A lysine on one of the target's helices stood out at this site, ringed by aspartates from the first binding loop (CDR1) of a 114-residue nanobody. The target was a histone acetyltransferase from Halobacteria. Every structure and every effect on binding described here came from computer prediction, not from an experiment.

Target sequence: MTRRLPLPDVRPTQLYISSEKLEGVLDWFDFDEPNGDPLPAFEHEGTWYLSDGHTRAVAAVLAGAETLQIRRDEHVREEYDFDAYLTCIEWCDDAGVETVRDLIGRVVEPETFEERWSERCQSIHE

Starting nanobody: QVQLVESGGGLVQAEGSLRLSCLVSGDDISDDAMGWYRQAPGKQREFVARINAIGTTIYADSVRGRFTISKDNSKKTLYLQMGSLQPEDTAVYYCRLESYYDYWGQGTQVTVSS

The predicted pose of the binder on its target:
């Protein structure tokens, strides 16, 4: 199922954006149609959260999008991922990252992304 | 332009091991889900393993405990370590990248002889 939600109604689960990934996305991104394929998301306690596609979401915001198109990510609830995403939600809450727009100031170089995000996420699973 | 190239397949005896690699060019993979799928002759492509955007790993029941998926973001490479291989694991193995589009590699053949 696909939904179009206002930007504030879709919350991130990622604290940073890789500058290399953003550059790669911007090379092919359609700025005239910023809500291309729906972004994967899940609903928890009445709120929608992105499970993936944060860099595409940032690109959409940079292109002036006021809404995001999302689809339900069935893997999050069916595949035991959910506890890890709850941890990511807590990290975003603690850091004041409440909307995708808050990620614009959190674009970092790939080495910093690996150190501050990827390795942190890996620690959940150890 | 995003491309996925699998390697590391080959012929191996039962109970042997192989390590598959999938090199991604044209994109940063650090926050994308990726996975391995396989297709035996005359069968539909089936799920093998997935690592999601935050590093959670998921395995098909038939491979759990024998296969390990991992990803090295700096090398833009996805791995599948396959152990305790059996003839039933014989298939073409495909890498998948879940980015803006679903991207697939061309596949690498794994053949397990008894």
């Amino acid at each position: 199922m696909t939904r179009r939600l206002p930007l504030p109604d879709v919350r991130p689960t990622q604290l940073y954006i890789s500058s290399e990934k953003l550059e790669g996305v911007l090379d092919w991104f359609d700025f005239d149609e910023p809500n291309g394929d729906p972004l994967p998301a899940f609903e928890h306690e009445g709120t929608w959260y992105l499970s993936d596609g944060h860099t595409r979401a940032v690109a959409a915001v940079l292109a002036g999008a006021e809404t995001l198109q999302i689809r339900r990510d069935e893997h999050v609830r069916e595949e035991y991922d959910f506890d890890a995403y709850l941890t990511c939600i807590e990290w975003c809450d603690d850091a004041g990252v409440e909307t995708v727009r808050d990620l614009i100031g959190r674009v970092v170089e790939p080495e910093t992304f690996e150190e501050r995000w990827s390795e942190r996420c890996q620690s959940i699973h150890e | 332009q995003v491309q996925l190239v699998e390697s590391g397949g080959g012929l191996v005896q039962a109970e042997g091991s192989l390590r598959l690699s999938c090199l991604v060019s044209g994109d940063d993979i650090s926050d994308d889900a990726m996975g391995w799928y396989r297709q035996a002759p005359g069968k539909q492509r089936e799920f093998v393993a997935r690592i999601n955007a935050i590093g959670t790993t998921i395995y098909a029941d038939s491979v759990r405990g024998r296969f390990t998926i991992s990803k090295d973001n700096s090398k833009k490479t996805l791995y599948l370590q396959m152990g305790s291989l059996q003839p039933e694991d014989t298939a073409v193995y495909y890498c998948r990248l879940e980015s803006y589009y679903d991207y697939w590699g061309q596949g690498t053949q794994v053949t397990v002889s008894s």

Residues were numbered sequentially along each chain, with no antibody scheme. That lysine, the target's K21, formed salt bridges with the binder's D27 and D32. CDR2 lay against the target's E79 to C88 stretch and its C121 and H125, while CDR3 reached the target's W28 and R56. Each round made one binder mutation in the parent, the best design up to that point.

In round 1, D28W left the nanobody a far weaker predicted binder and was discarded. This CDR1 aspartate had hydrogen-bonded to the target's S18 and K21 and rested against its E20, despite their like charges. With tryptophan, no reliable complex emerged. The bulky ring probably could not replace a short polar side chain in such close quarters.

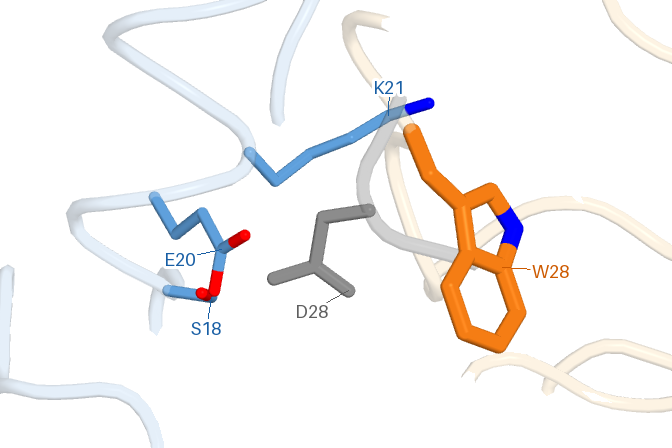
D28W laid onto the parent's pose, with the old side chain gray, the new one orange and the target's S18, E20 and K21 blue. These views use one predicted model apiece and draw its polar contacts as dashes; only those that persist from model to model count as bonds in the text.

Round 2 examined Y101H in CDR3. Predicted binding was enhanced, and the variant became the parent. The tyrosine had only grazed the target's D37, and the histidine made no lasting contact. Elsewhere, the binder's Y100 gained packing against the target's V25, and the binder's T56 lost a hydrogen bond to the target's H125. These changes did not clearly explain the gain.

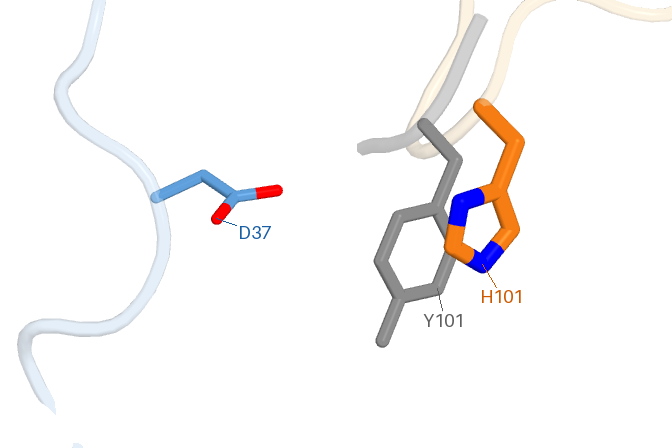
Y101H, shown with the target's D37.

Given I54W in round 3, predicted binding dropped sharply, and the parent stood. This CDR2 isoleucine had nestled among the target's A84, Y85, C88 and C121, its backbone hydrogen-bonded to the target's H125. The variant could not be placed with confidence, suggesting that this largely nonpolar pocket between helices had no room for tryptophan.

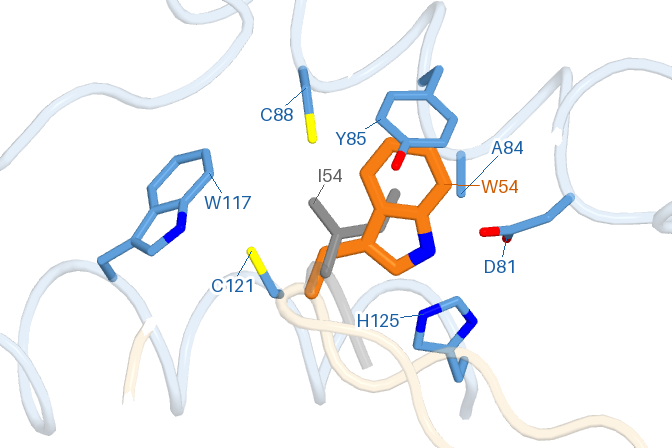
I54W laid onto the parent's pose, with the target's A84, Y85, C88, W117 and C121.

G55N, in round 4, made the nanobody a weaker predicted binder and was not kept. The CDR2 glycine had just brushed the target's H125, and asparagine only skimmed the target's S118, C121, Q122 and H125. The binder's N52 and T56 gained packing with the target's Y80, while the binder's Y100 lost the target's V25. Perhaps the amide shed some water without earning a firm contact in return.

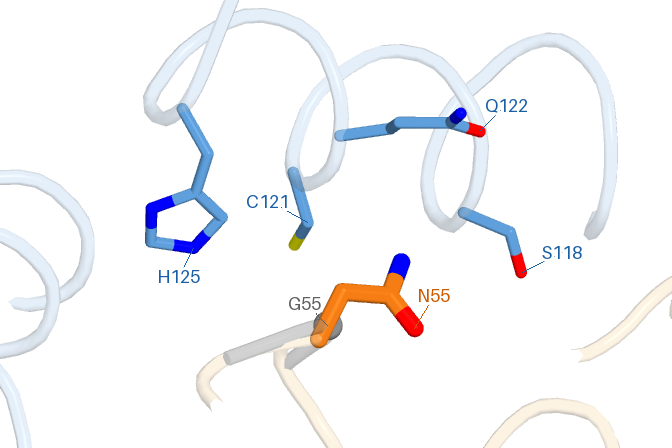
G55N, shown with the target's S118, C121, Q122 and H125.

Round 5 tested A53I, also in CDR2. Computed binding was greatly diminished, so alanine stayed. Its methyl group had lightly touched the target's S51 and D52, whereas isoleucine gave no trustworthy pose. A light contact need not mean spare room, and the branched side chain may have crowded this polar spot.

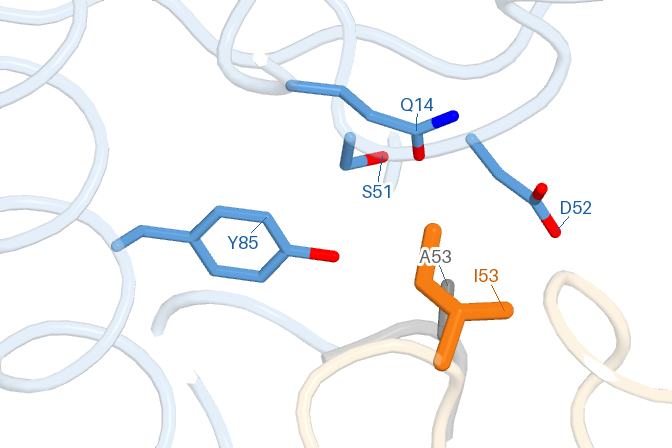
A53I, shown with the target's Q14, S51, D52 and Y85.

With G55F in round 6, predicted binding rose, and the mutation joined Y101H in the parent. Where glycine had offered almost nothing, phenylalanine lay against the target's S118 and Q122, and its backbone hydrogen-bonded to the target's H125. The binder's N52 and T56 also settled against the target's Y80. A broad ring covering the helix surface apparently outweighed the hydrogen bonds lost from the binder's D31 to the target's Q14 and from the binder's T56 backbone to H125.

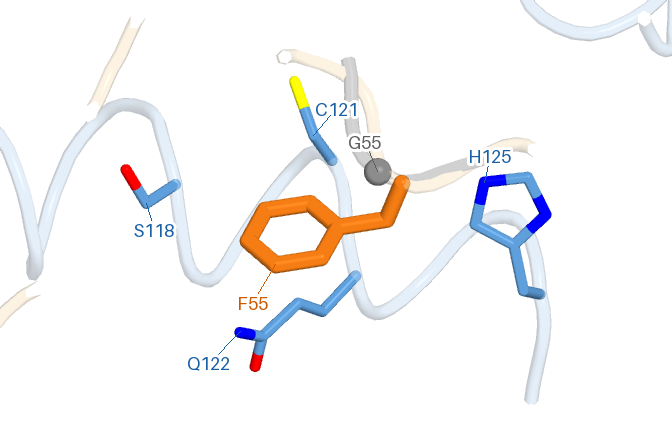
G55F, shown with the target's S118, C121, Q122 and H125.

In round 7, D32I left a weaker binder by prediction and was set aside. The CDR1 aspartate had formed a salt bridge with the target's K21 while sitting near the target's like-charged D52. Isoleucine merely leaned on the lysine. The binder's S99 also lost its hydrogen bond to K21, and the binder's T56 its packing with the target's D81. The charge pair was probably worth more than any relief from repulsion.

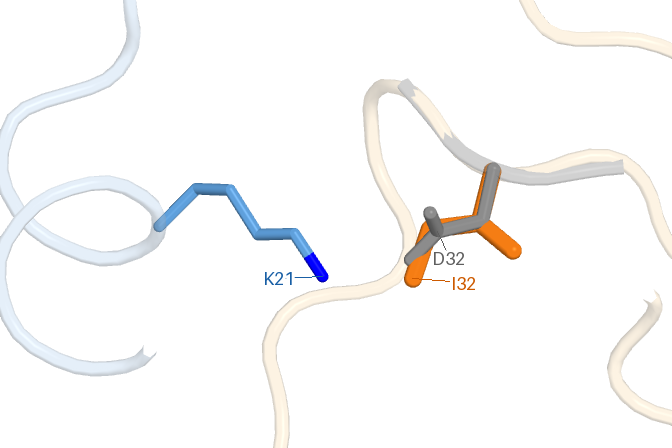
D32I, shown with the target's K21.

Round 8 examined D27E in CDR1. Predicted binding was essentially unaffected, and the parent kept its aspartate. Both acids formed a salt bridge with the target's K21, so the pairing seemed to tolerate an extra methylene without profiting from it.

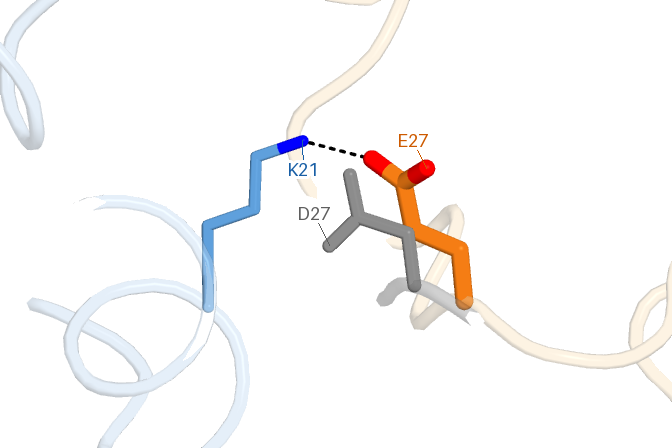
D27E, shown with the target's K21.

Given I54T in round 9, modelled binding fell steeply, and isoleucine was retained. Threonine still touched the target's C88 and C121 and kept the backbone bond to its H125, but no longer packed against its A84 and Y85. The binder's N52 and I58 also lost their packing with the target's Y80. A smaller, more polar side chain probably left the pocket partly empty.

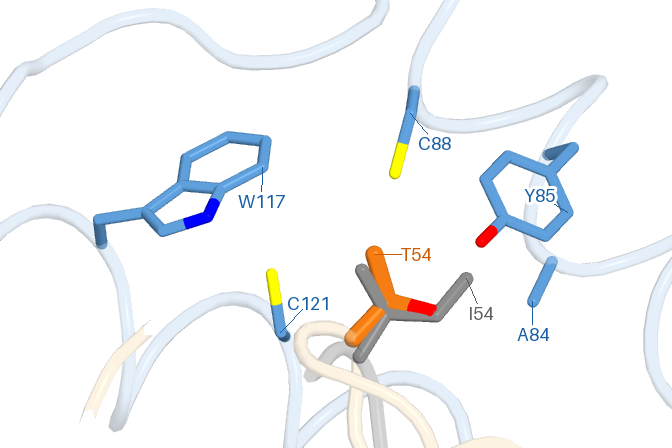
I54T, shown with the target's A84, Y85, C88, W117 and C121.

I58F, in round 10, made the nanobody a stronger predicted binder and was carried forward. At this CDR2 position, isoleucine and phenylalanine both rested on the target's E79 and Y80, but the binder's R50 now also met the target's H75. The flat ring may have covered the same surface more fully, or helped to position the arginine.

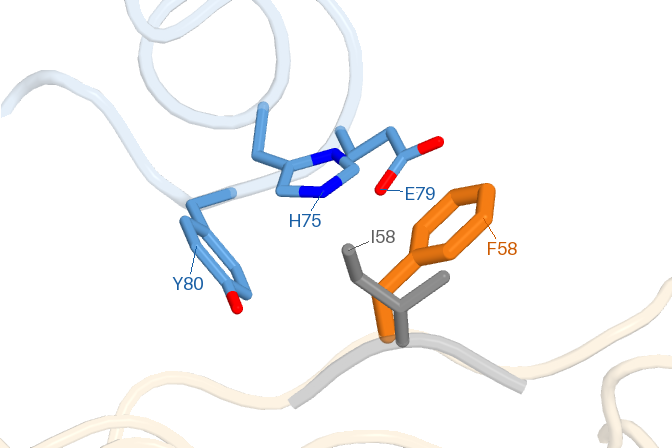
I58F, shown with the target's H75, E79 and Y80.

Round 11 tested I54Q. Predicted binding was severely diminished, and the parent was unchanged. Glutamine touched and hydrogen-bonded to the target's Y85 and kept the backbone bond to its H125, but gave up isoleucine's packing with its A84, C88 and C121. The whole pose shifted, and the binder's D28 lost packing with the target's K21, as did the binder's N73 its hydrogen bond to the target's E114. A new polar bond seemed a poor trade for a nonpolar fit.

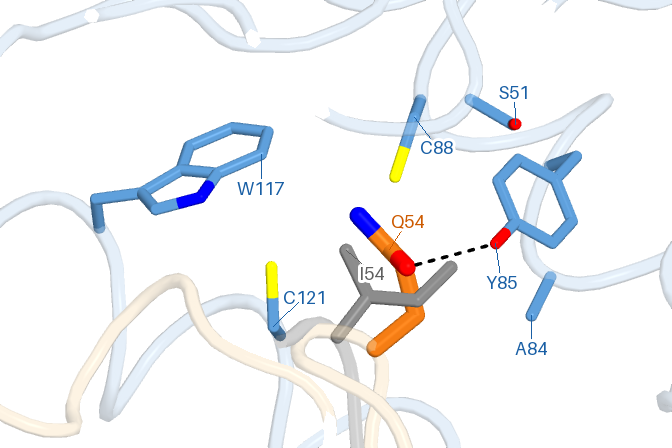
I54Q, shown with the target's A84, Y85, C88, W117 and C121.

With F58E in round 12, predicted binding dropped, so phenylalanine remained. Glutamate kept the packing with the target's E79 and Y80 and added a hydrogen bond to its H75, but brought a negative charge close to E79. The binder's R50 lost a salt bridge with that same residue, and the binder's Y100 lost its packing with the target's R56. Repulsion plausibly added to the cost of removing the ring.

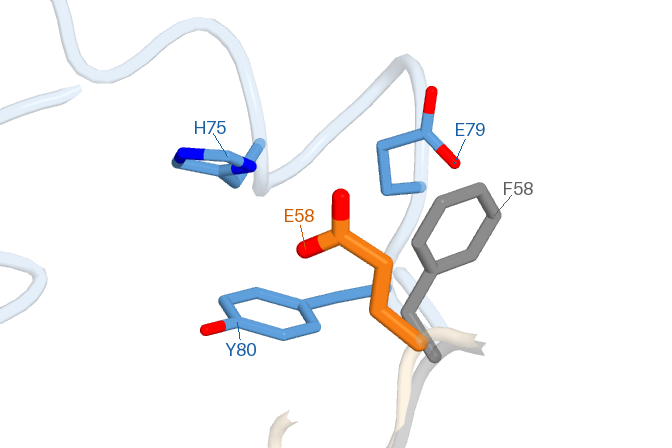
F58E, shown with the target's H75, E79 and Y80.

In round 13, F55N left a much weaker predicted binder and was rejected. Asparagine still lay against the target's Q122, but replaced the ring's packing at the target's S118 with a hydrogen bond to that residue's backbone. In CDR1, packing against the target's K21 passed from D31 to D27, and D31 regained its bond to the target's Q14. These gains apparently could not make up for the aromatic surface.

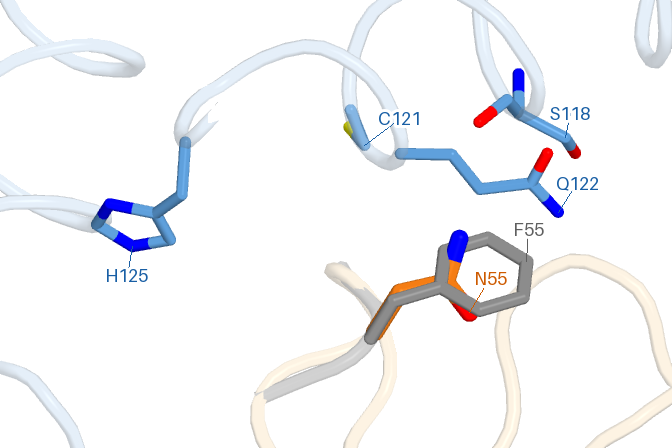
F55N, shown with the target's S118, C121, Q122 and H125.

Round 14 examined F58Y. Computed binding was about the same, and the parent stood. Tyrosine lay on the target's E79 and Y80 just as phenylalanine had, suggesting that the ring did the work and the hydroxyl added little.

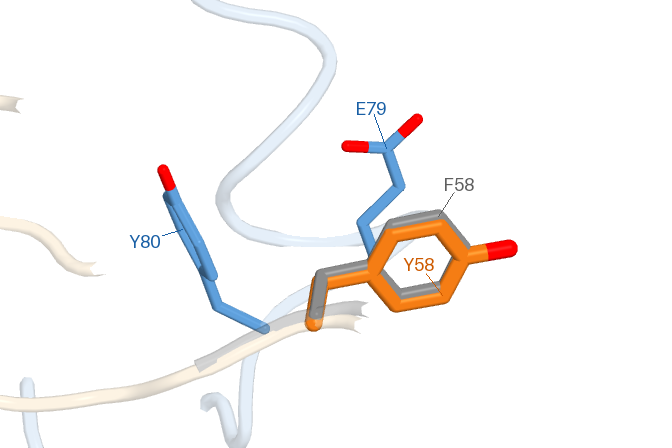
F58Y, shown with the target's E79 and Y80.

Given F55Q in round 15, predicted binding declined, and the mutation was dropped. Glutamine kept the backbone bond to the target's H125 and the contact with its Q122, but leaned on its C121 in place of S118. The binder's T56 gained a hydrogen bond to H125, and the binder's D31 traded packing with the target's K21 for a bond to the target's Q14. Again, extra hydrogen bonds did not seem to replace the ring.

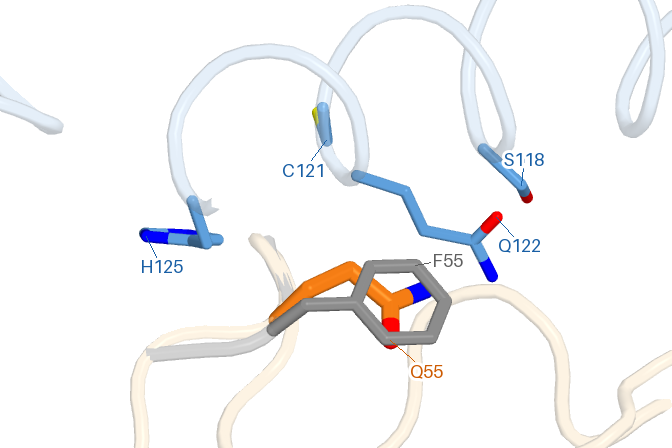
F55Q, shown with the target's S118, C121, Q122 and H125.

F55D, in round 16, made the nanobody a far weaker predicted binder and was discarded. Phenylalanine had covered the target's S118 and Q122, while aspartate yielded no dependable pose to inspect. A short, charged side chain is costly to strip of water, and it probably suited this packing site poorly.

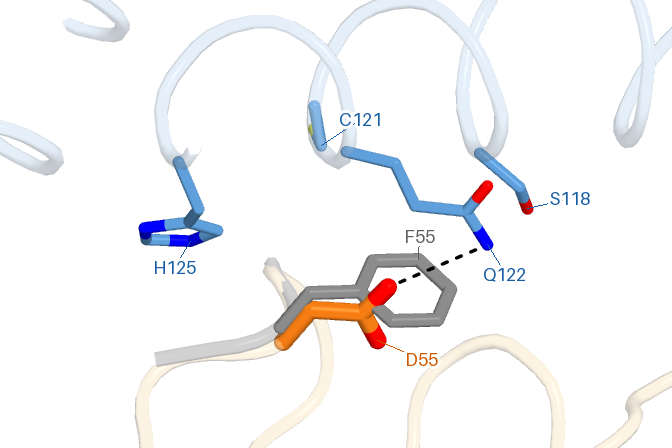
F55D, shown with the target's S118, C121, Q122 and H125.

Round 17 tested F58N. Predicted binding was diminished, and the ring was kept. Like phenylalanine, asparagine touched the target's E79 and Y80, and it added a hydrogen bond to E79. Since a neutral side chain also fell short here, the loss of ring surface seemed to matter even without charge repulsion.

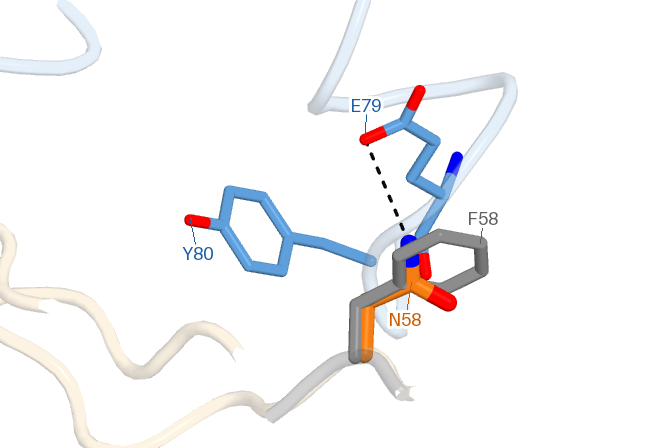
F58N, shown with the target's E79 and Y80.

With N52V in round 18, predicted binding plunged, and asparagine stayed. In the parent, this CDR2 residue rested against the target's Y80 and hydrogen-bonded to the target's Y85. The valine variant found no convincing placement. Its side chain could not form that bond, and its branching may also have disturbed the loop.

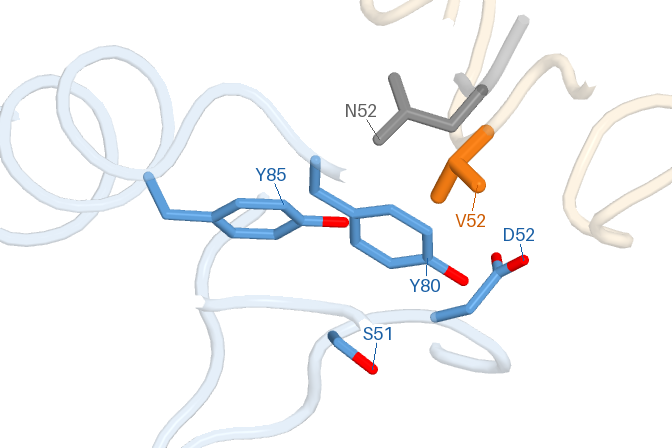
N52V, shown with the target's S51, D52, Y80 and Y85.

The best design overall was the parent established in round 10, carrying G55F, I58F and Y101H. It was predicted to bind far better than the starting nanobody, although its interface was modelled with only moderate confidence.

Final nanobody: QVQLVESGGGLVQAEGSLRLSCLVSGDDISDDAMGWYRQAPGKQREFVARINAIFTTFYADSVRGRFTISKDNSKKTLYLQMGSLQPEDTAVYYCRLESYHDYWGQGTQVTVSS

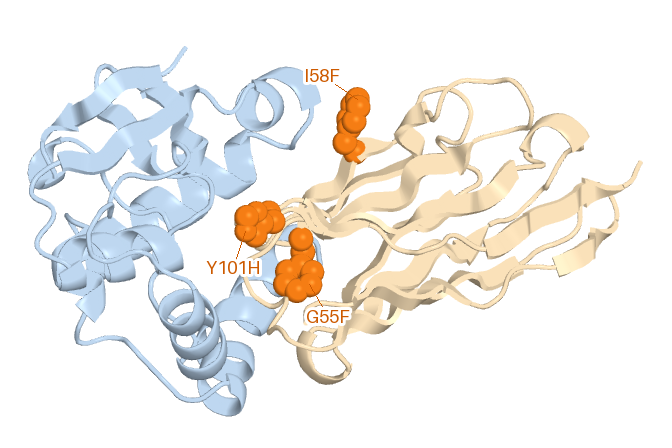
The whole final complex, with the target pale blue, the binder pale orange and the side chains changed by G55F, I58F and Y101H as orange spheres.

Taken together, the predictions favored a binder that packed closely through CDR2. Binder position 54 did best with isoleucine, a medium-sized nonpolar side chain, in the pocket formed by the target's A84, Y85, C88 and C121. Position 55 favored phenylalanine over the target's S118 and Q122, and position 58 favored phenylalanine or tyrosine over the target's E79 and Y80. Beside them, the hydrogen-bonding N52 and small A53 of the binder were worth keeping, though each was compared with only one alternative.

Around the target's K21, the predictions favored an acidic CDR1, with aspartate at 28 and 32 and either acid at 27. Histidine was preferred to tyrosine at binder position 101, for no clear structural reason. The changes to avoid in the binder were added bulk at 28, 53 and 54, nonpolar replacements at 32 and 52, polar side chains at 54, and amides or acids at 55 and 58, even when they offered a new hydrogen bond.